Student: An aspartate sits on a helix of the target, beside a strand rich in aromatic residues. That is the site here, on pyridoxamine 5'-phosphate oxidase from Anaerosporobacter.

The target sequence is MGQNCERTLTPDEIIWVLDRTNICRLGVAEDNQPFVLPMFYTYCANPDQITFRLLSRTNGLKMRCISVNGLVCIEVDIPVNGGFASVIGFGNAIIRCIGVDDCYNRRDEIEVCVFDITGRFYPSCL

The starting minibinder, our first template, is EYEIYLEATDADGIEYDVWIRLVIVNGRVQALIRATSPDDVYWFIAKGRMDDDGVITLTVWDATQ

Predicted complex (target, then binder):
Amino acid sequence: MGQNCERTLTPDEIIWVLDRTNICRLGVAEDNQPFVLPMFYTYCANPDQITFRLLSRTNGLKMRCISVNGLVCIEVDIPVNGGFASVIGFGNAIIRCIGVDDCYNRRDEIEVCVFDITGRFYPSCL
Amino acid sequence: EYEIYLEATDADGIEYDVWIRLVIVNGRVQALIRATSPDDVYWFIAKGRMDDDGVITLTVWDATQ
């Protein structure tokens, strides 16, 4: 790594980060009021599309926000040698019901189709 | 994307219905797992890789909360 050099992550480094952790931060908004919520996630990275699937535990506020405005942000970060790596994605969210083989076992999931994703390495200050 | 349904019984005789949604892209594996017993529902996510021999190595996290 460069000395104190902040830098942009490559596409492969972005994927490496996404594979190293289980929690993201989902950013949503209602009437210009931002909210940030931690969520468990998986993702799929095809050559022309990255899609996040976020497992919802509480559904009142974020479901209302997404129903009105599906534009969302996702952030993931991890510590690395010499600093931390951060990934930010912007996308359109929809809510899906999963595990629907009966009513008692269903759970909501937020599917985010990403249209812009970037990663940064931030060095630790001495 | 692949869905797998299994039935399993643990050492205590508790029966589970297991649902797995599995995605493999370029050897990278992402999975969502639901295990349902008569009294409880458990959720897990798993991430890992499939090697050239088809062996899959996963890290698993509890996602029930």
């Amino acid at each position: 790594m460069g000395q104190n050099c902040e830098r942009t992550l490559t596409p492969d480094e972005i994927i490496w980060v996404l594979d190293r952790t289980n929690i993201c931060r989902l950013g949503v908004a209602e009437d210009n009021q931002p909210f940030v919520l931690p969520m468990f996630y998986t993702y799929c990275a095809n050559p022309d599309q990255i899609t996040f699937r976020l497992l919802s535990r509480t559904n009142g506020l974020k479901m209302r926000c997404i129903s009105v405005n599906g534009l969302v942000c996702i952030e993931v970060d991890i510590p690395v040698n010499g600093g931390f790596a951060s990934v930010i994605g912007f996308g359109n969210a929809i809510i899906r019901c999963i595990g629907v083989d009966d009513c008692y076992n269903r759970r909501d999931e937020i599917e985010v189709c990403v249209f812009d994703i970037t990663g940064r390495f931030y060095p630790s200050c001495l | 994307e692949y869905e797998i349904y299994l039935e399993a019984t643990d050492a205590d005789g508790i029966e589970y219905d297991v649902w797995i949604r599995l995605v493999i892209v370029n050897g990278r594996v992402q999975a969502l797992i639901r295990a349902t017993s008569p009294d409880d529902v458990y959720w897990f996510i798993a991430k890992g890789r499939m090697d050239d021999d088809g062996v899959i190595t996963l890290t698993v996290w509890d996602a029930t909360q």

Tutor: That aspartate is the target's D19, and the strand carries its F40, Y41, T42 and Y43. Every structure and binding effect we discuss is computed from modelled interfaces, and none is measured. Mutations always refer to the binder.

Student: Is the effect of R28Y on predicted affinity positive, negative, or null?

Tutor: Null, so the template stays. On the binder's third strand, arginine and tyrosine both lie against the target's I15. Either seems able to cover that nonpolar helix residue.

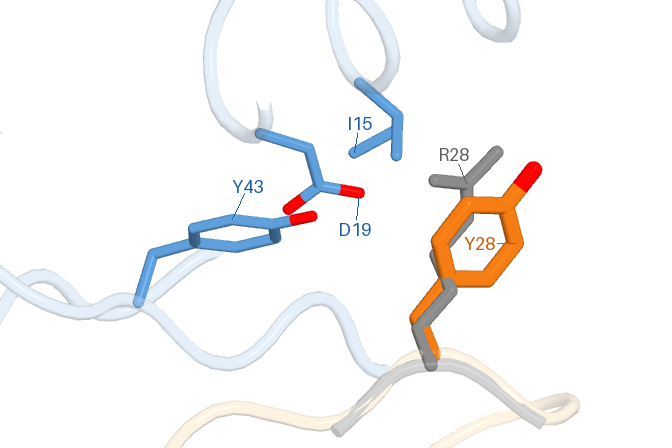
R28Y near target I15, D19 and Y43, with the old side chain gray, the new one orange and target residues blue. Throughout, dashed lines are the polar contacts of just the one model drawn; only those that persist from model to model count as bonds in the text.

Student: Could Q30N, A35V and Q65N give the binder a tighter hold?

Tutor: Yes, a tighter hold is predicted, and this becomes the template. The shorter amide at 30 gives up a hydrogen bond to target D19, but still rests on T42 and Y43 and bonds to the Y43 backbone. At the binder's tail, N65 gains a hydrogen bond to target R57. Position 35 makes no lasting contact. The credit belongs to the set.

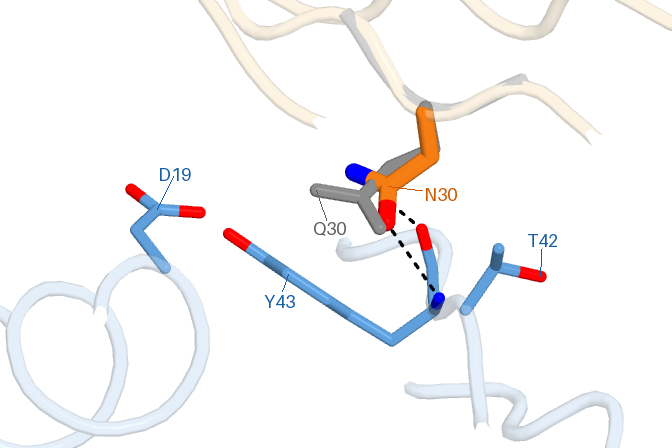
Q30N beside target D19, T42 and Y43.

Student: Should I expect E1I, A31G and D62E to boost binding?

Tutor: No, expect a decline, so we keep the template. Isoleucine at the binder's first position cannot continue glutamate's salt bridge with target R53. Positions 31 and 62 only graze the target before and after, though glycine may loosen its strand. The causes cannot be separated.

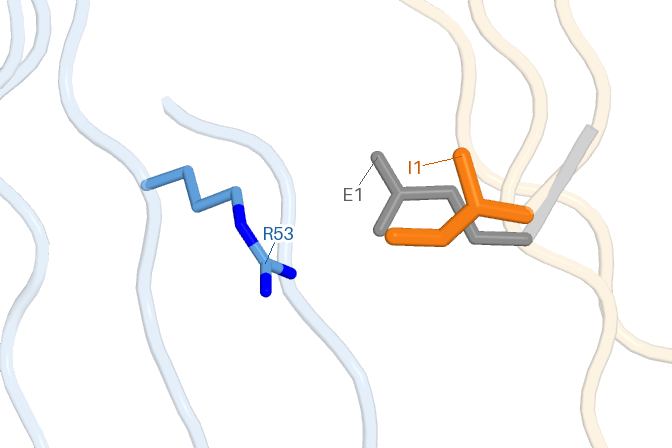
E1I near target R53.

Student: How does N65P change affinity?

Tutor: It probably raises it, and this is the new template. The tail trades its hydrogen bond to target R57 for a proline ring lying against T58 and R107. Binder R34 also gains a salt bridge with target D101, and binder W61 reaches target R20. The gain may come partly from these wider adjustments.

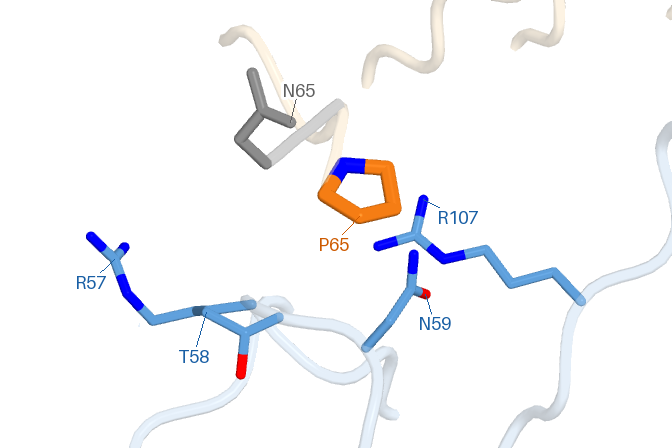
N65P among target R57, T58, N59 and R107.

Student: How is the thermodynamic favourability of binding affected by V41S, W61E and D62G?

Tutor: It is predicted to fall steeply, and the template stands. No reliable bound arrangement emerges. In the template, binder V41 touches target N105 and binder W61 covers target R20, T21 and N22, while position 62 hardly participates. Replacing that broad ring with an acid near target D19 is a plausible cause.

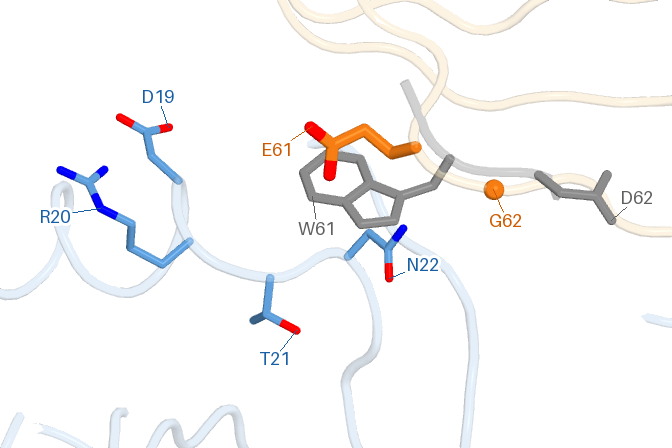
W61E and D62G near target D19, R20, T21 and N22.

Student: Is the design with L32N, R34Y and W43Y an improvement or a regression over the template?

Tutor: A large predicted regression, which we drop. Binder residue 32 moves from target L55 to a hydrogen bond with T42. Residue 34 exchanges its salt bridge to target D101 for contacts with L55, I98 and E109. Residue 43 leaves target I98 and R107 for L55. The whole binder shifts, so the new contacts apparently come at the expense of its fit.

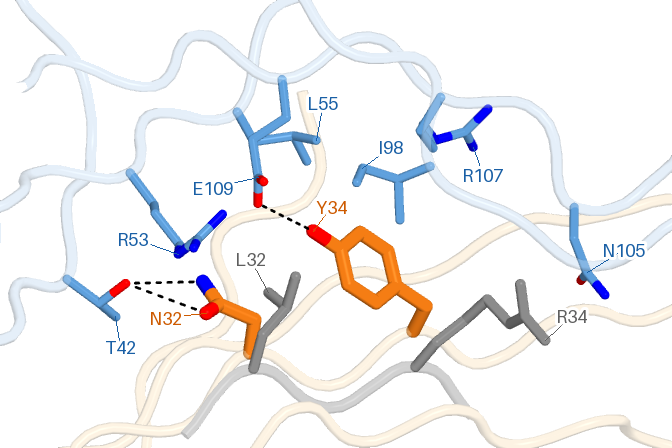
R34Y and L32N with target T42, L55, I98 and E109.

Student: Is the predicted effect of N26D, V35A and P65A positive, negative, or null?

Tutor: Negative, so the template is unchanged. Binder positions 26 and 35 stay off the interface. Alanine at 65 only brushes the target, where proline lay against T58 and R107. That lost surface may matter, although the other mutations could act through the fold.

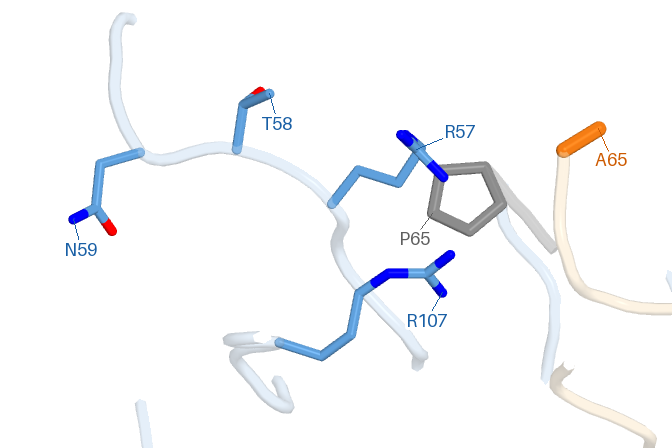
P65A near target R57, T58 and R107.

Student: Could R21E, V25Q and I45W tighten the hold?

Tutor: No, a far looser hold is predicted, with no dependable placement, and we keep the template. Binder R21 had a salt bridge with target E109, which glutamate would repel. Binder I45 sat against target Y41 and T42, where tryptophan may be too bulky. Position 25 had only marginal contact.

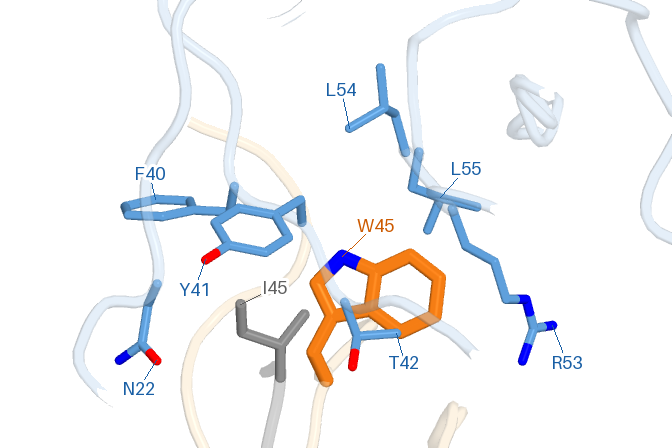
I45W near target F40, Y41 and T42.

Student: Should I expect a boost from R21Y, A31P and R34P?

Tutor: No, expect a severe decline, leaving the template in place. The modelled complex is too uncertain to read. These mutations remove the arginines that paired with target E109 and D101. They also put prolines into the binder's third strand, where their missing backbone amide hydrogens could disrupt the sheet.

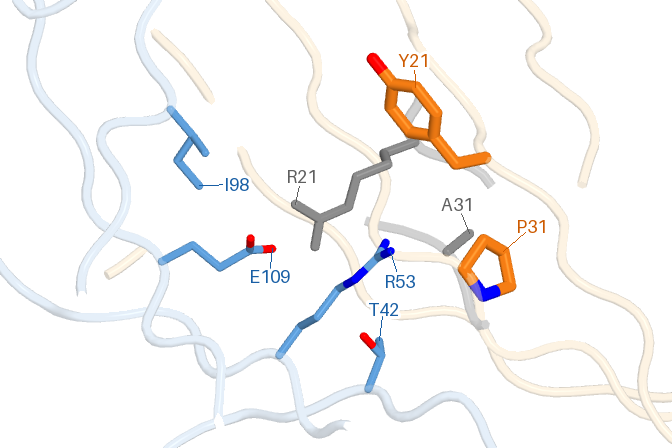
R21Y and A31P near target T42, R53 and E109.

Student: How do R28Y, N30Q and I56V change affinity?

Tutor: They probably lower it, so none is kept. Tyrosine at 28 still touches target I15 but loses the arginine's hydrogen bond to the A45 backbone. Glutamine at 30 regains its bond to target D19, while binder K47 loses some contact with target Y41. Position 56 is away from the interface. An added hydrogen bond need not improve the whole.

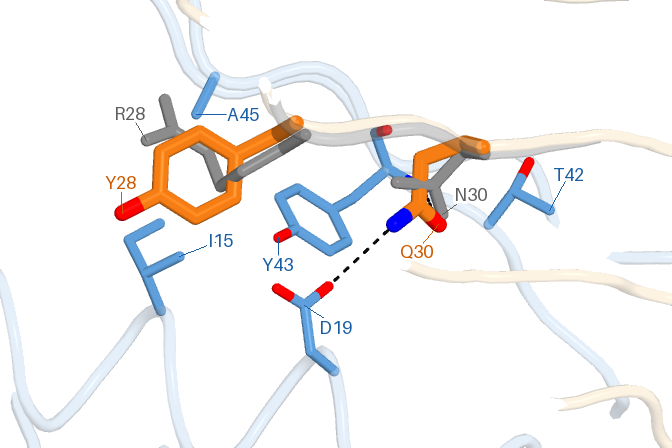
N30Q and R28Y with target I15, D19, Y43 and A45.

Student: What do V25R, N30Q and D62E do to the favourability of binding?

Tutor: It goes down in the prediction, and the template holds. Binder R25 gains a hydrogen bond to target N46, and E62 gains a backbone bond to target N22. Glutamine at 30 again reaches target D19, but leaves T42, and binder R34 loses target D101. Both returns to glutamine fare worse, hinting that asparagine fits better, though neither tests it alone.

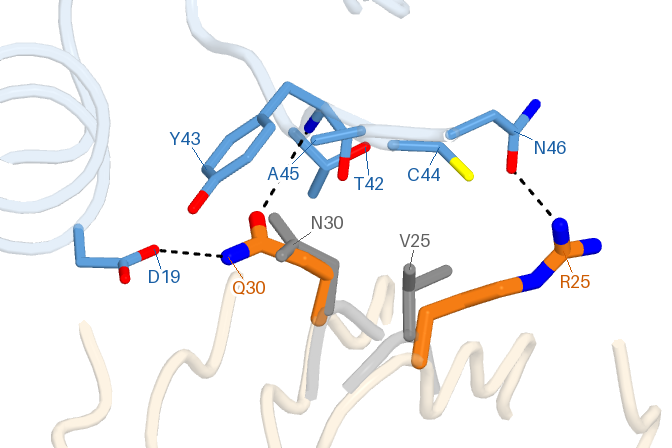
N30Q and V25R with target D19, T42, Y43 and N46.

Student: Do R34L, I45A and A63D make an improvement or a regression?

Tutor: A major predicted regression, without a credible docking position, so we discard it. Leucine cannot form the salt bridge to target D101, and alanine probably leaves a gap over target Y41 and T42. Aspartate puts a charge where binder A63 met the ring of target F40. Any of these could hurt.

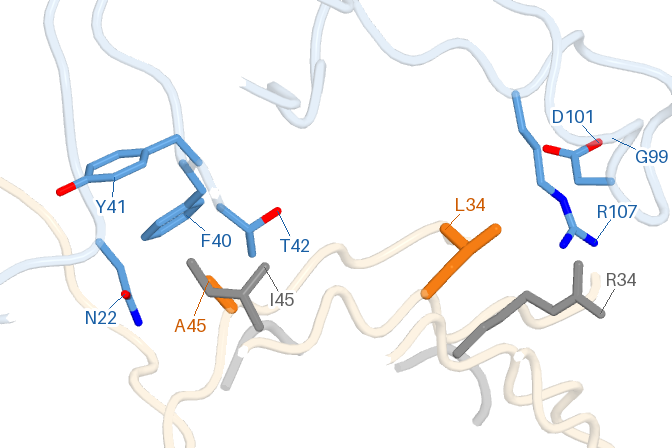
I45A and R34L near target Y41, T42 and D101.

Student: Is the predicted effect of E1M, V23T and R28H positive, negative, or null?

Tutor: Positive, and this becomes the template. Histidine at 28 keeps contact with target I15 and hydrogen-bonds to D19 in place of the A45 backbone. Methionine gives up the salt bridge with target R53, so that bridge appears dispensable, and threonine eases away from target C44. Histidine's fit to the helix is an attractive explanation, but it is not isolated.

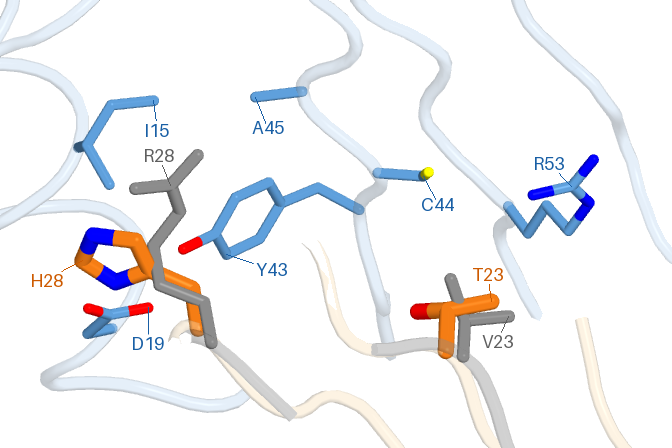
R28H and V23T with target I15, D19, Y43 and C44.

Student: Could N30Y, I45Y and W61Y give a tighter hold?

Tutor: No, the predicted hold is much looser, and the template stays. The binder finds no trustworthy position. Tyrosines may crowd the target's strand from F40 to Y43, where binder N30 and I45 fitted, while the ring at 61 offers less surface to target R20, T21 and N22.

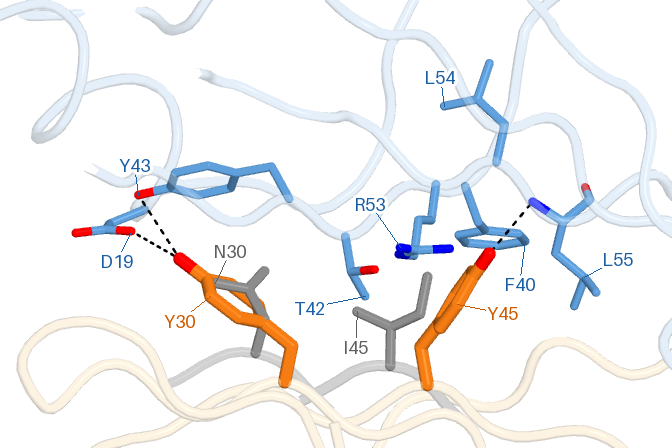
I45Y and N30Y near target F40, T42 and Y43.

Student: Should I expect A63L to boost binding?

Tutor: No, expect a decline, so alanine stays. Leucine still touches target F40, but the backbone hydrogen bond to target R107 disappears, as does binder P65's contact with that arginine. The larger side chain seems to push this loop out of position.

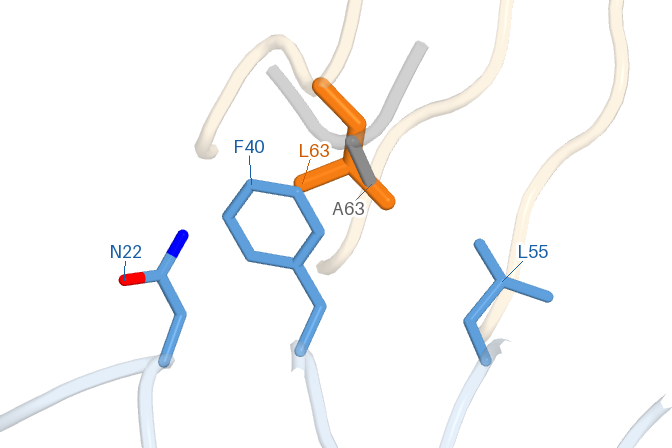
A63L near target N22, F40 and L55.

Student: How do L6F, P38E and P65N change affinity?

Tutor: They probably leave it about unchanged, and we keep the template. Binder positions 6 and 38 have no persistent contact. Asparagine at 65 only skims target R107, where proline rested, but binder T64 gains a backbone hydrogen bond to it. That may compensate, so proline's advantage seems to depend on context.

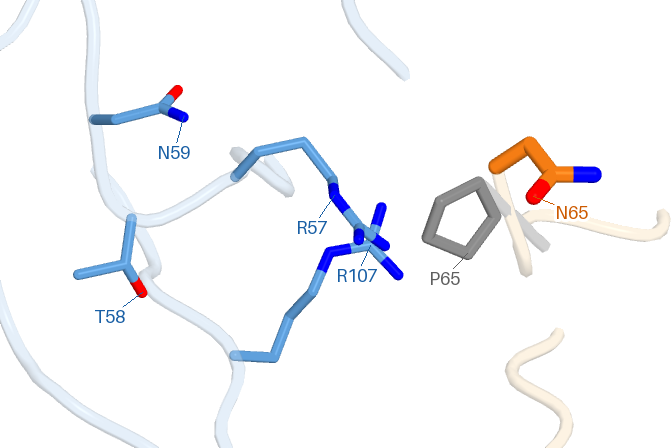
P65N near target R57, T58 and R107.

Student: How is the favourability of binding affected by N30D?

Tutor: It drops sharply in the prediction, so asparagine stays. Aspartate has nearly the same shape and keeps the contacts with target T42 and Y43, including the backbone hydrogen bond. However, it brings a negative charge close to target D19. With just one mutation, repulsion is the likeliest explanation.

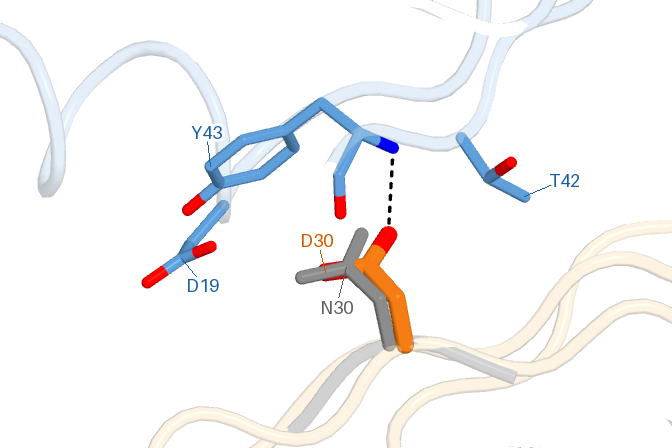
N30D beside target D19, T42 and Y43.

Student: Is the design with W43F, I45Y and P65L an improvement or a regression?

Tutor: A large predicted regression, and it is not adopted. Binder F43 trades target I98 for L55. Binder Y45 reaches the target backbone from R53 to L55 and bonds to E109, while binder L65 moves to the region around target F40. The binder shifts, and its H28 loses target I15 and D19. Accommodating the tyrosine may pull it off the helix.

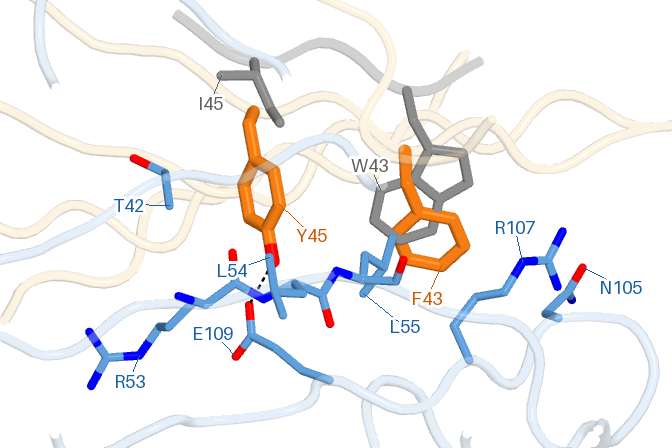
I45Y and W43F with target R53, L55, R107 and E109.

Student: Is the predicted effect of H28Q, W61Y and D62E positive, negative, or null?

Tutor: Strongly negative, so the template remains. Glutamine at 28 touches target D19, but loses both the hydrogen bond to it and the contact with I15. Tyrosine at 61 keeps only target N22, giving up R20 and T21, and position 62 stays marginal. The binder seems to lose its grip along the helix.

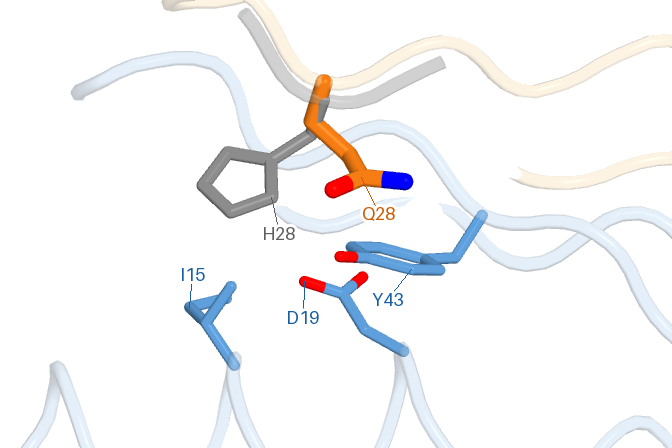
H28Q near target I15, D19 and Y43.

Student: Which design comes out best, and what does this target want?

Tutor: The best carries E1M, V23T, R28H, Q30N, A35V and Q65P. It is predicted to bind far better than the start, with a confidently modelled interface.

Its sequence is MYEIYLEATDADGIEYDVWIRLTIVNGHVNALIRVTSPDDVYWFIAKGRMDDDGVITLTVWDATP

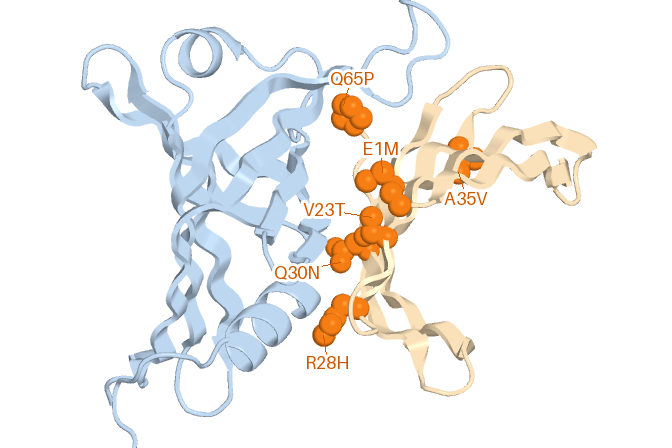
The final complex, with the target pale blue, the binder pale orange and side chains that differ from the start as orange spheres.

Tutor: Along the target's helix and the loop after it, the predictions favor histidine at binder position 28 against I15 and D19, and tryptophan at 61 across R20, T21 and N22. Binder K47 hydrogen-bonds to the target's L18 and T21 backbone and to Y41, though no mutation tests it.

Over the target's aromatic strand, they favor close-fitting residues: a short, neutral amide at binder position 30, isoleucine at 45 and alanine at 63. On the other side, binder L32 meets target L55, W43 covers target I98 and R107, and R21 pairs with target E109. Proline at 65 is useful against target R107, but appears replaceable.

The clearest things to avoid are an acid at 30, near target D19, and extra bulk at 63. Designs with aromatics or alanine at 45, replacements for binder R21, R34, W43 or W61, or prolines in the third strand also fare badly in the predictions, although those mutations always come in groups.